Side-chain substitutions in a minibinder against a pyridoxamine 5'-phosphate oxidase family protein

The surface covered by the binder was a stretch of β-strands, bordered by loops, on a pyridoxamine 5'-phosphate oxidase family protein from a Chitinophagaceae bacterium. Across it lay the two helices of a 63-residue minibinder. All structures and outcomes described here were computed predictions, and none was measured in a laboratory.

Target sequence: MPAIKSNPVRGSLNSMRDMILSSATPLFTSSLTKRPVPMKPHGDSLVEPDGSILFFVDGCVLSRVDGRTHRAQLFYANGRETSYLSVTGNVELVNDPDTIRGCRNRQTVAGAIADTDVLVKVTPVTAFCWNTRTGELVPLIKPAG

Starting binder sequence: MSKETAEERTERRKNELLAQFASLAKHFKRYLKSGGNDDDWADEFSKDLKKFEKAAEKFEKSL

Backbone model:
């Protein structure tokens, strides 16, 4: 029954989701070009049951994407900045209109998402949580073997 | 003197990863204060991000 080896451990995925949902200050970067361009996601980050993270970014990212899946880094900090989460994953643009509409409808702030914003999906590969008060560094996602 | 135990290697790699995480956290805070518009910052962040990725890979291999 090695299903858990190809994906995050169940408890660790819940911890990642909780940090993402409580985060005040997300940061997204992607290796869409030779040099990563840091971007601030617009609106809420949404976490699917499989751990996929969806969020909107400025549509200017389209001029930097060659249409392939790329690696991305996500950083989150809790409101007190006592814990940080780093997620490395594979990033893709979401083109499905029903998915885009669904994510817009799940936003907590009306008008947070511009018509020109694009939806990004990050499939996590690795994730670490760092607690600055305890010094504890905890891997939350183990790469598939 | 030339050899470290597996446990010593894991601890060293953990400390190296924590150092890189702290460096990224500092850049993260600077980025947020700038409102995300500081292009000169991007090259230093990119370099630290690559170091973080390498440190993370090494630490995971020690687990």
């Amino acid at each position: 029954m090695p299903a858990i080896k190809s994906n995050p451990v169940r408890g660790s995925l819940n911890s990642m989701r909780d940090m993402i949902l409580s985060s005040a200050t997300p940061l997204f970067t992607s290796s869409l070009t030779k040099r990563p361009v840091p971007m601030k996601p617009h609106g809420d980050s949404l976490v699917e049951p499989d751990g996929s993270i969806l969020f909107f970014v400025d549509g200017c990212v389209l001029s930097r994407v060659d249409g392939r899946t790329h690696r991305a880094q996500l950083f989150y900090a809790n409101g007190r900045e006592t814990s940080y989460l780093s997620v490395t994953g594979n990033v893709e643009l979401v083109n499905d209109p029903d998915t885009i509409r669904g994510c817009r409808n799940r936003q907590t702030v009306a008008g947070a998402i511009a018509d020109t914003d694009v939806l990004v999906k990050v499939t996590p590969v690795t994730a670490f949580c760092w607690n600055t008060r305890t010094g504890e560094l905890v891997p939350l996602i183990k790469p598939a073997g | 003197m030339s050899k470290e135990t597996a446990e010593e290697r894991t601890e060293r790699r953990k400390n190296e990863l924590l150092a890189q995480f702290a460096s990224l956290a500092k850049h993260f805070k600077r980025y947020l204060k700038s409102g995300g518009n500081d292009d000169d910052w991007a090259d230093e962040f990119s370099k630290d991000l690559k170091k973080f990725e390498k440190a993370a890979e090494k630490f995971e291999k020690s687990l």

Each step applied one or more substitutions to the incumbent, the best binder so far, and was judged against it.

The first step was L32R+E60D. Binder L32, on the first helix, only grazed target T25, while E60, on the second helix, rested against target F128. The variant was a better predicted binder and became the incumbent. R32 formed a salt bridge with target E81, which binder K29 relinquished, and D60 lay against target P143. Arginine plausibly suited the acidic loop better than leucine, although neither substitution was tested alone.

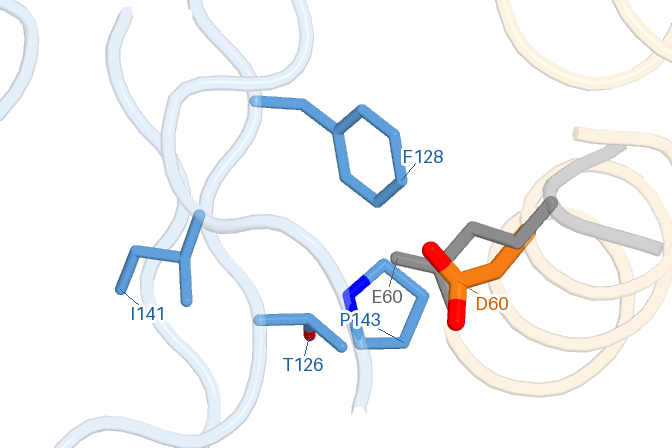
E60D near target T126, F128 and P143, with the old side chain in gray, the new one in orange and target residues in blue. Throughout, dashed lines are the polar contacts of just the one model drawn; the discussion ignores those that don't recur across predictions.

The second step combined F21L+F28Y+K29R. Binder F21 lay among target F75, Y84, S86, F128, W130 and L137; F28 touched target T25, L27, F75, A77 and E81; and K29 leaned on that same glutamate. The combination was expected to hurt and was discarded. Y28 and R29 made hydrogen bonds to the target's T25 backbone and Y84, respectively, but L21 reached only target W130. Removing the ring from that largely aromatic patch probably cost more than the new bonds returned.

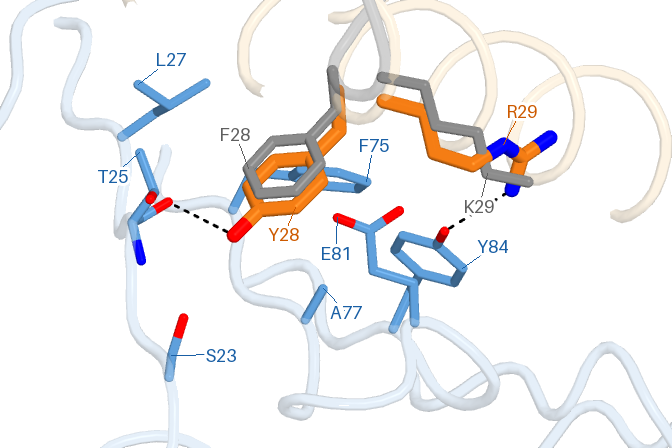
F28Y and K29R beside target T25, F75, E81 and Y84.

In the third step, L17W+D43E+S46M altered a leucine that touched target F128 and L137, an aspartate just within reach of target R35, and a serine hydrogen-bonded to the backbone of target P36. This design was predicted to bind far more weakly and was dropped. It could not be placed reliably on the target, so crowding by the larger side chains remained a conjecture.

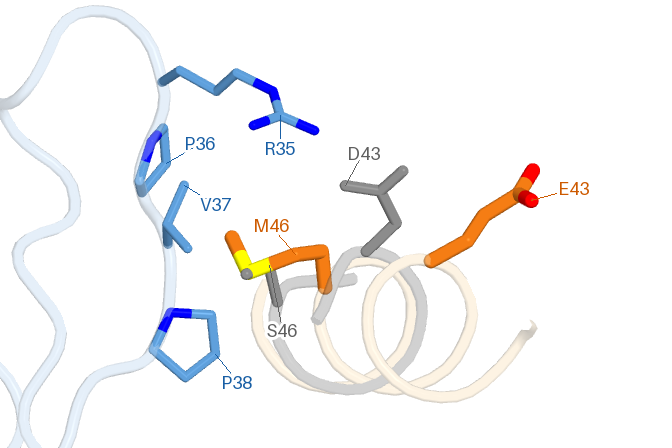
S46M and D43E alongside target R35, P36, V37 and P38.

The fourth step was K14V+F21Q+E53T. Binder K14 contacted target L137, F21 occupied the aromatic patch, and E53 brushed target Q73. A far poorer predicted binder resulted, again without a dependable binding geometry, and the incumbent stood. A polar amide seemed ill suited to the aromatic patch, but either accompanying substitution could also have contributed.

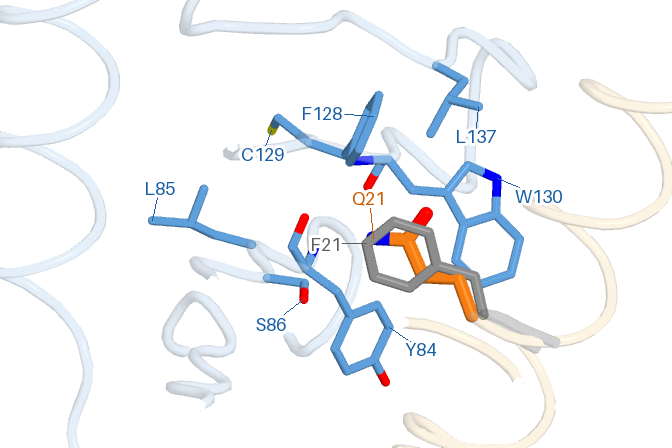
F21Q, overlaid on the earlier design's pose, among target Y84, F128, W130 and L137.

The fifth step made L49F alone, at a position that touched target T29 and Q73. It was expected to hurt and was not kept. The phenylalanine retained only target Q73, and although binder E53 gained a hydrogen bond to that residue, binder L63 parted from target P139. In this background the larger ring apparently found no snug fit.

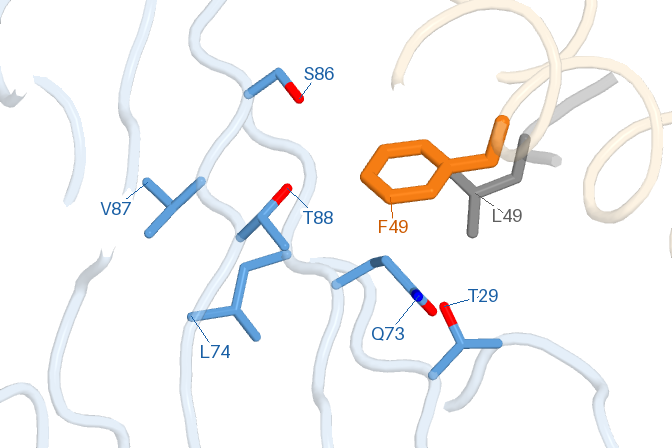
L49F near target T29, Q73, S86 and T88.

The sixth step isolated F28Y, where the old ring sat among target T25, L27, F75, A77 and E81. The variant was predicted to bind far more tightly and took over as incumbent. Tyrosine preserved those contacts, reached target Y84 and formed a hydrogen bond to the backbone of target T25. Its hydroxyl probably anchored the ring to the loop without sacrificing packing. By implication, the loss in the second step had come from its companions.

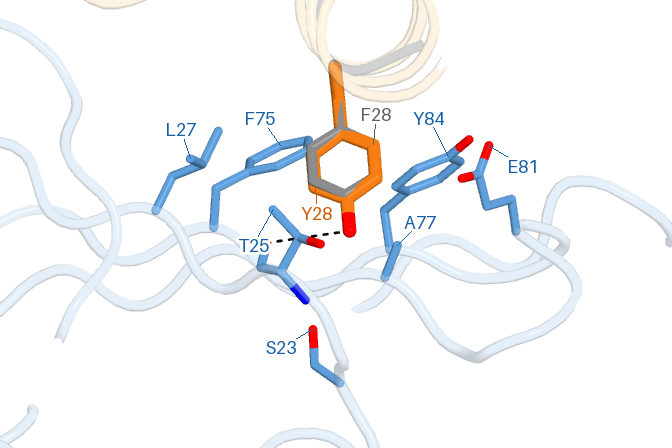
F28Y among target T25, L27, F75, A77, E81 and Y84.

The seventh step introduced K29R+D38L+F52L. Binder K29 rested on target E81, D38 had no lasting partner, and F52 touched target S86. Together the substitutions were expected to help, and all were carried forward. R29 hydrogen-bonded to target Y84, L38 met target L27 and M39, and L52 touched target F75 as well as S86. Binder E57 also gained a salt bridge with target R71, while binder W41 left target L27 and P38. Offering a leucine in place of a charge to a nonpolar patch was a plausible benefit, though its share could not be separated.

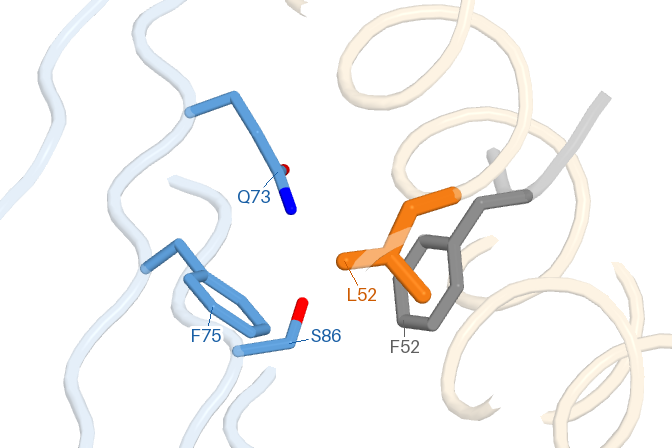
F52L beside target Q73, F75 and S86.

The eighth step was K14R+L49F+F59Y. Binder K14 now only skimmed target L137, L49 still touched target T29 and Q73, and F59 lay on target F128 and L137. The result was a better predicted binder and the new incumbent. R14 rested on target L137 and bonded to the backbone of G135, while Y59 retained target F128. This time F49 spread across target L27, T29, P38, Q73 and F75, with a backbone hydrogen bond to Q73. The earlier shrinking of binder residue 52 may have made room for the ring, and L52 did withdraw from target F75 and S86, but no single substitution could be credited.

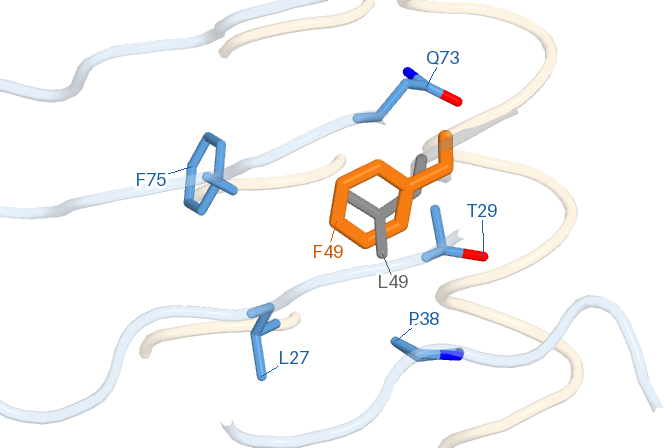
L49F among target L27, T29, P38, Q73 and F75.

In the ninth step, R32L+F49Q+L52I replaced the arginine bonded to target T25 and E81, the ring just described, and a leucine in marginal contact with target S86. Predicted to bind more weakly, the variant was set aside. L32 merely rested on target T25, Q49 reached only target T29 and Q73, and I52 touched target Q73. Losing both the salt bridge and the broad aromatic contact was the likely cause.

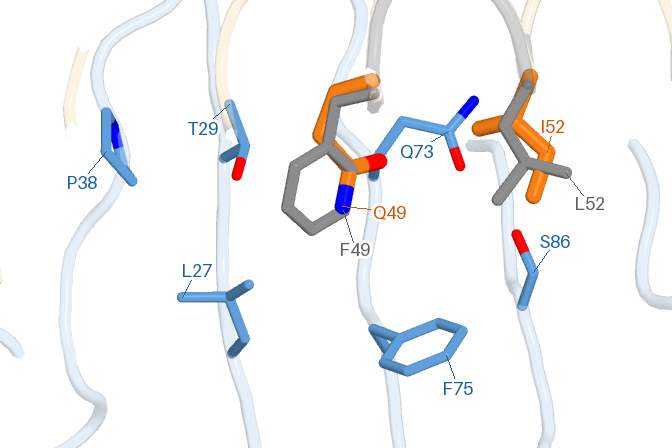
F49Q and L52I near target T29, Q73, F75 and S86.

The tenth step paired A42I+D48A. Binder A42 touched target V37, whereas D48 made no persistent contact. The pair was expected to hurt and was rejected. I42 still met target V37 and A48 stayed clear of the target, but binder S46 lost its hydrogen bond to the backbone of target P36. The branched isoleucine may have nudged the helix away from this loop.

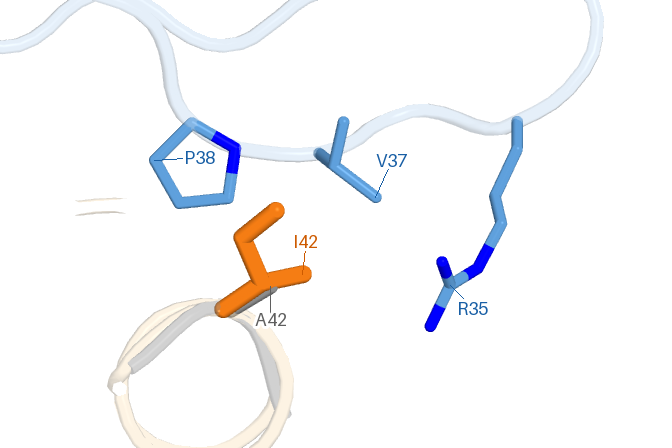
A42I beside target R35, V37 and P38.

The eleventh step, T10E+E53L, changed a threonine with no regular target partner and a glutamate lying against target Q73. It gave a far poorer predicted binder, which was not retained. No trustworthy arrangement of the complex emerged, so contacts could not apportion the loss.

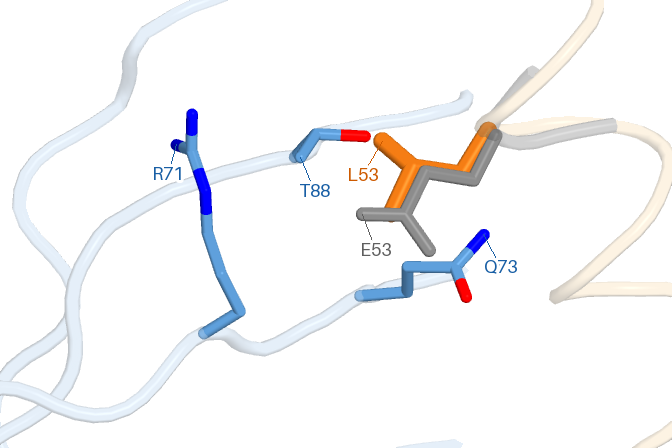
E53L, overlaid on the earlier design's pose, near target R71, Q73 and T88.

The twelfth step made A56T, where alanine touched target F128. Predicted binding was essentially unchanged, and the incumbent stayed. Threonine kept the same contact, suggesting room for a slightly larger side chain but no reward for it.

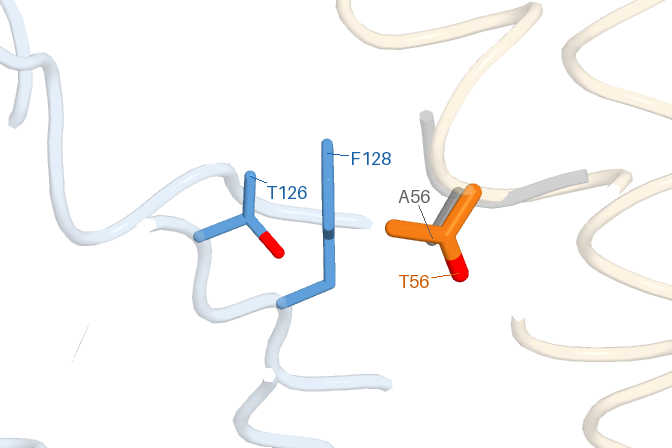
A56T next to target T126 and F128.

In the thirteenth step, L17Y replaced the leucine lying against target F128 and L137. The design was predicted to bind far more weakly and was discarded. Tyrosine kept target F128 and hydrogen-bonded to target S86, but the binder shifted. Its R14 and Y28 lost their bonds to the target backbone, and its L18 left target W130. The bulkier ring apparently gained a local bond at the expense of the whole helix's fit.

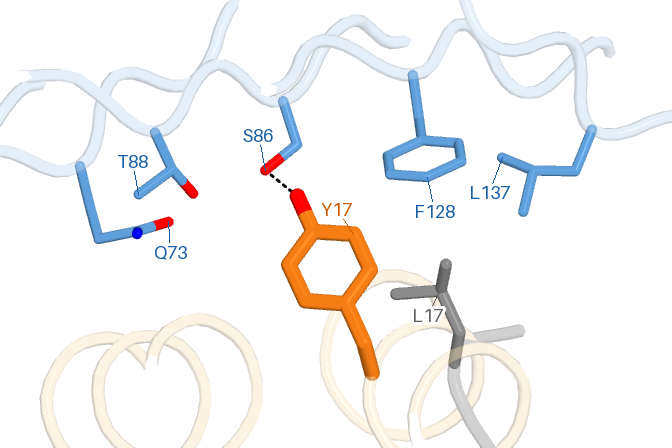
L17Y near target S86, F128 and L137.

The fourteenth step joined F21L+A42I, at the phenylalanine in the aromatic patch and the alanine beside target V37. These substitutions were expected to hurt greatly and were not adopted. L21 held only target F75 and W130, I42 moved to target P38, and binder R14 and S46 lost their bonds to the target backbone. As in the second step, leucine seemed too small to span the patch, although A42I may have added to the damage.

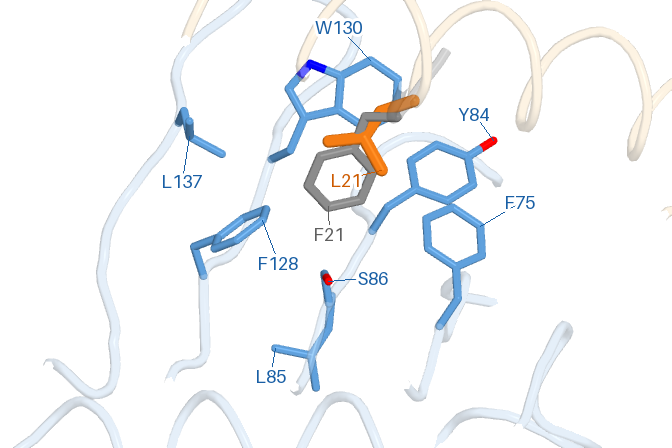
F21L among target F75, Y84, F128, W130 and L137.

The fifteenth step tested E53L alone, at the glutamate resting on target Q73. It yielded a far poorer predicted binder with no reliable placement, and the incumbent remained. This substitution was therefore sufficient to account for the eleventh step. The glutamate's modest contact did not explain so large an effect, though leucine may have been a poor match for the polar surface around target Q73 and R71.

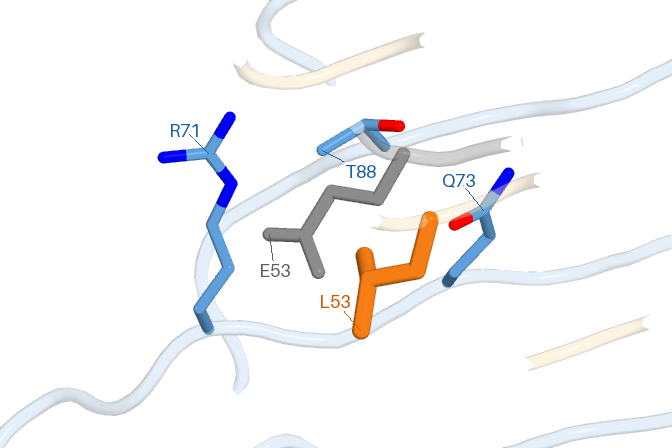
E53L beside target R71, Q73 and T88.

The sixteenth step was K50Y, at a lysine that scarcely reached target Q73. It was expected neither to help nor to hurt, and the lysine was kept. Tyrosine made equally little contact, presumably because the position lay at the margin of the interface.

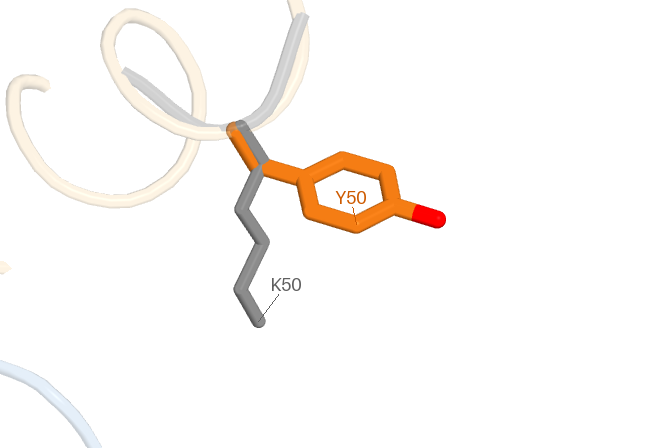
K50Y on the binder, with no target residue near enough to be drawn.

The best design overall was thus the incumbent from the eighth step. It carried K14R+F28Y+K29R+L32R+D38L+L49F+F52L+F59Y+E60D, had a confidently modelled interface, and was a far better predicted binder than the starting design.

Final binder sequence: MSKETAEERTERRRNELLAQFASLAKHYRRYRKSGGNLDDWADEFSKDFKKLEKAAEKYDKSL

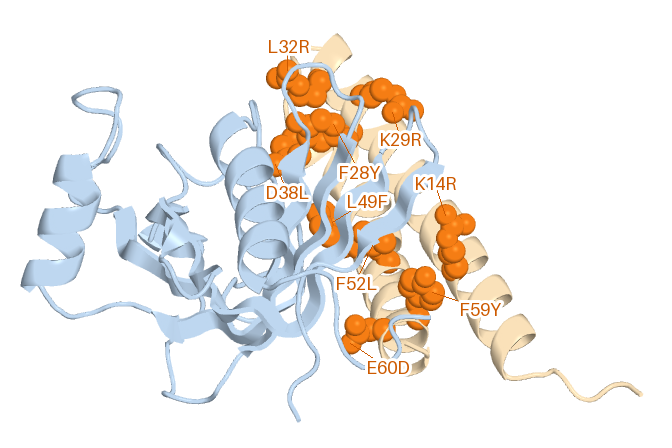
The final complex, with the target in pale blue, the binder in pale orange and side chains that differ from the start as orange spheres.

Taken together, the predictions favored a closely fitted nonpolar core with polar anchors at its edges. On the binder's first helix, this meant phenylalanine at 21 to span the patch around target F75, F128 and W130, leucine at 17, and tyrosine at 28 to bond to the backbone of target T25, the clearest single gain. Arginines at 14, 29 and 32 engaged target G135, Y84 and E81, although each arrived with other substitutions. On the second helix, the favored design kept glutamate at 53, a small residue at 42 and serine at 46 against the target loop. It also placed leucine at 38 and phenylalanine at 49, the latter fitting only after other positions had changed. Binder positions 50 and 56 tolerated the substitutions tried. The predictions argued against a bulky aromatic at 17, leucine at 53 and, on the evidence of combined substitutions, a smaller or polar residue at 21 or isoleucine at 42.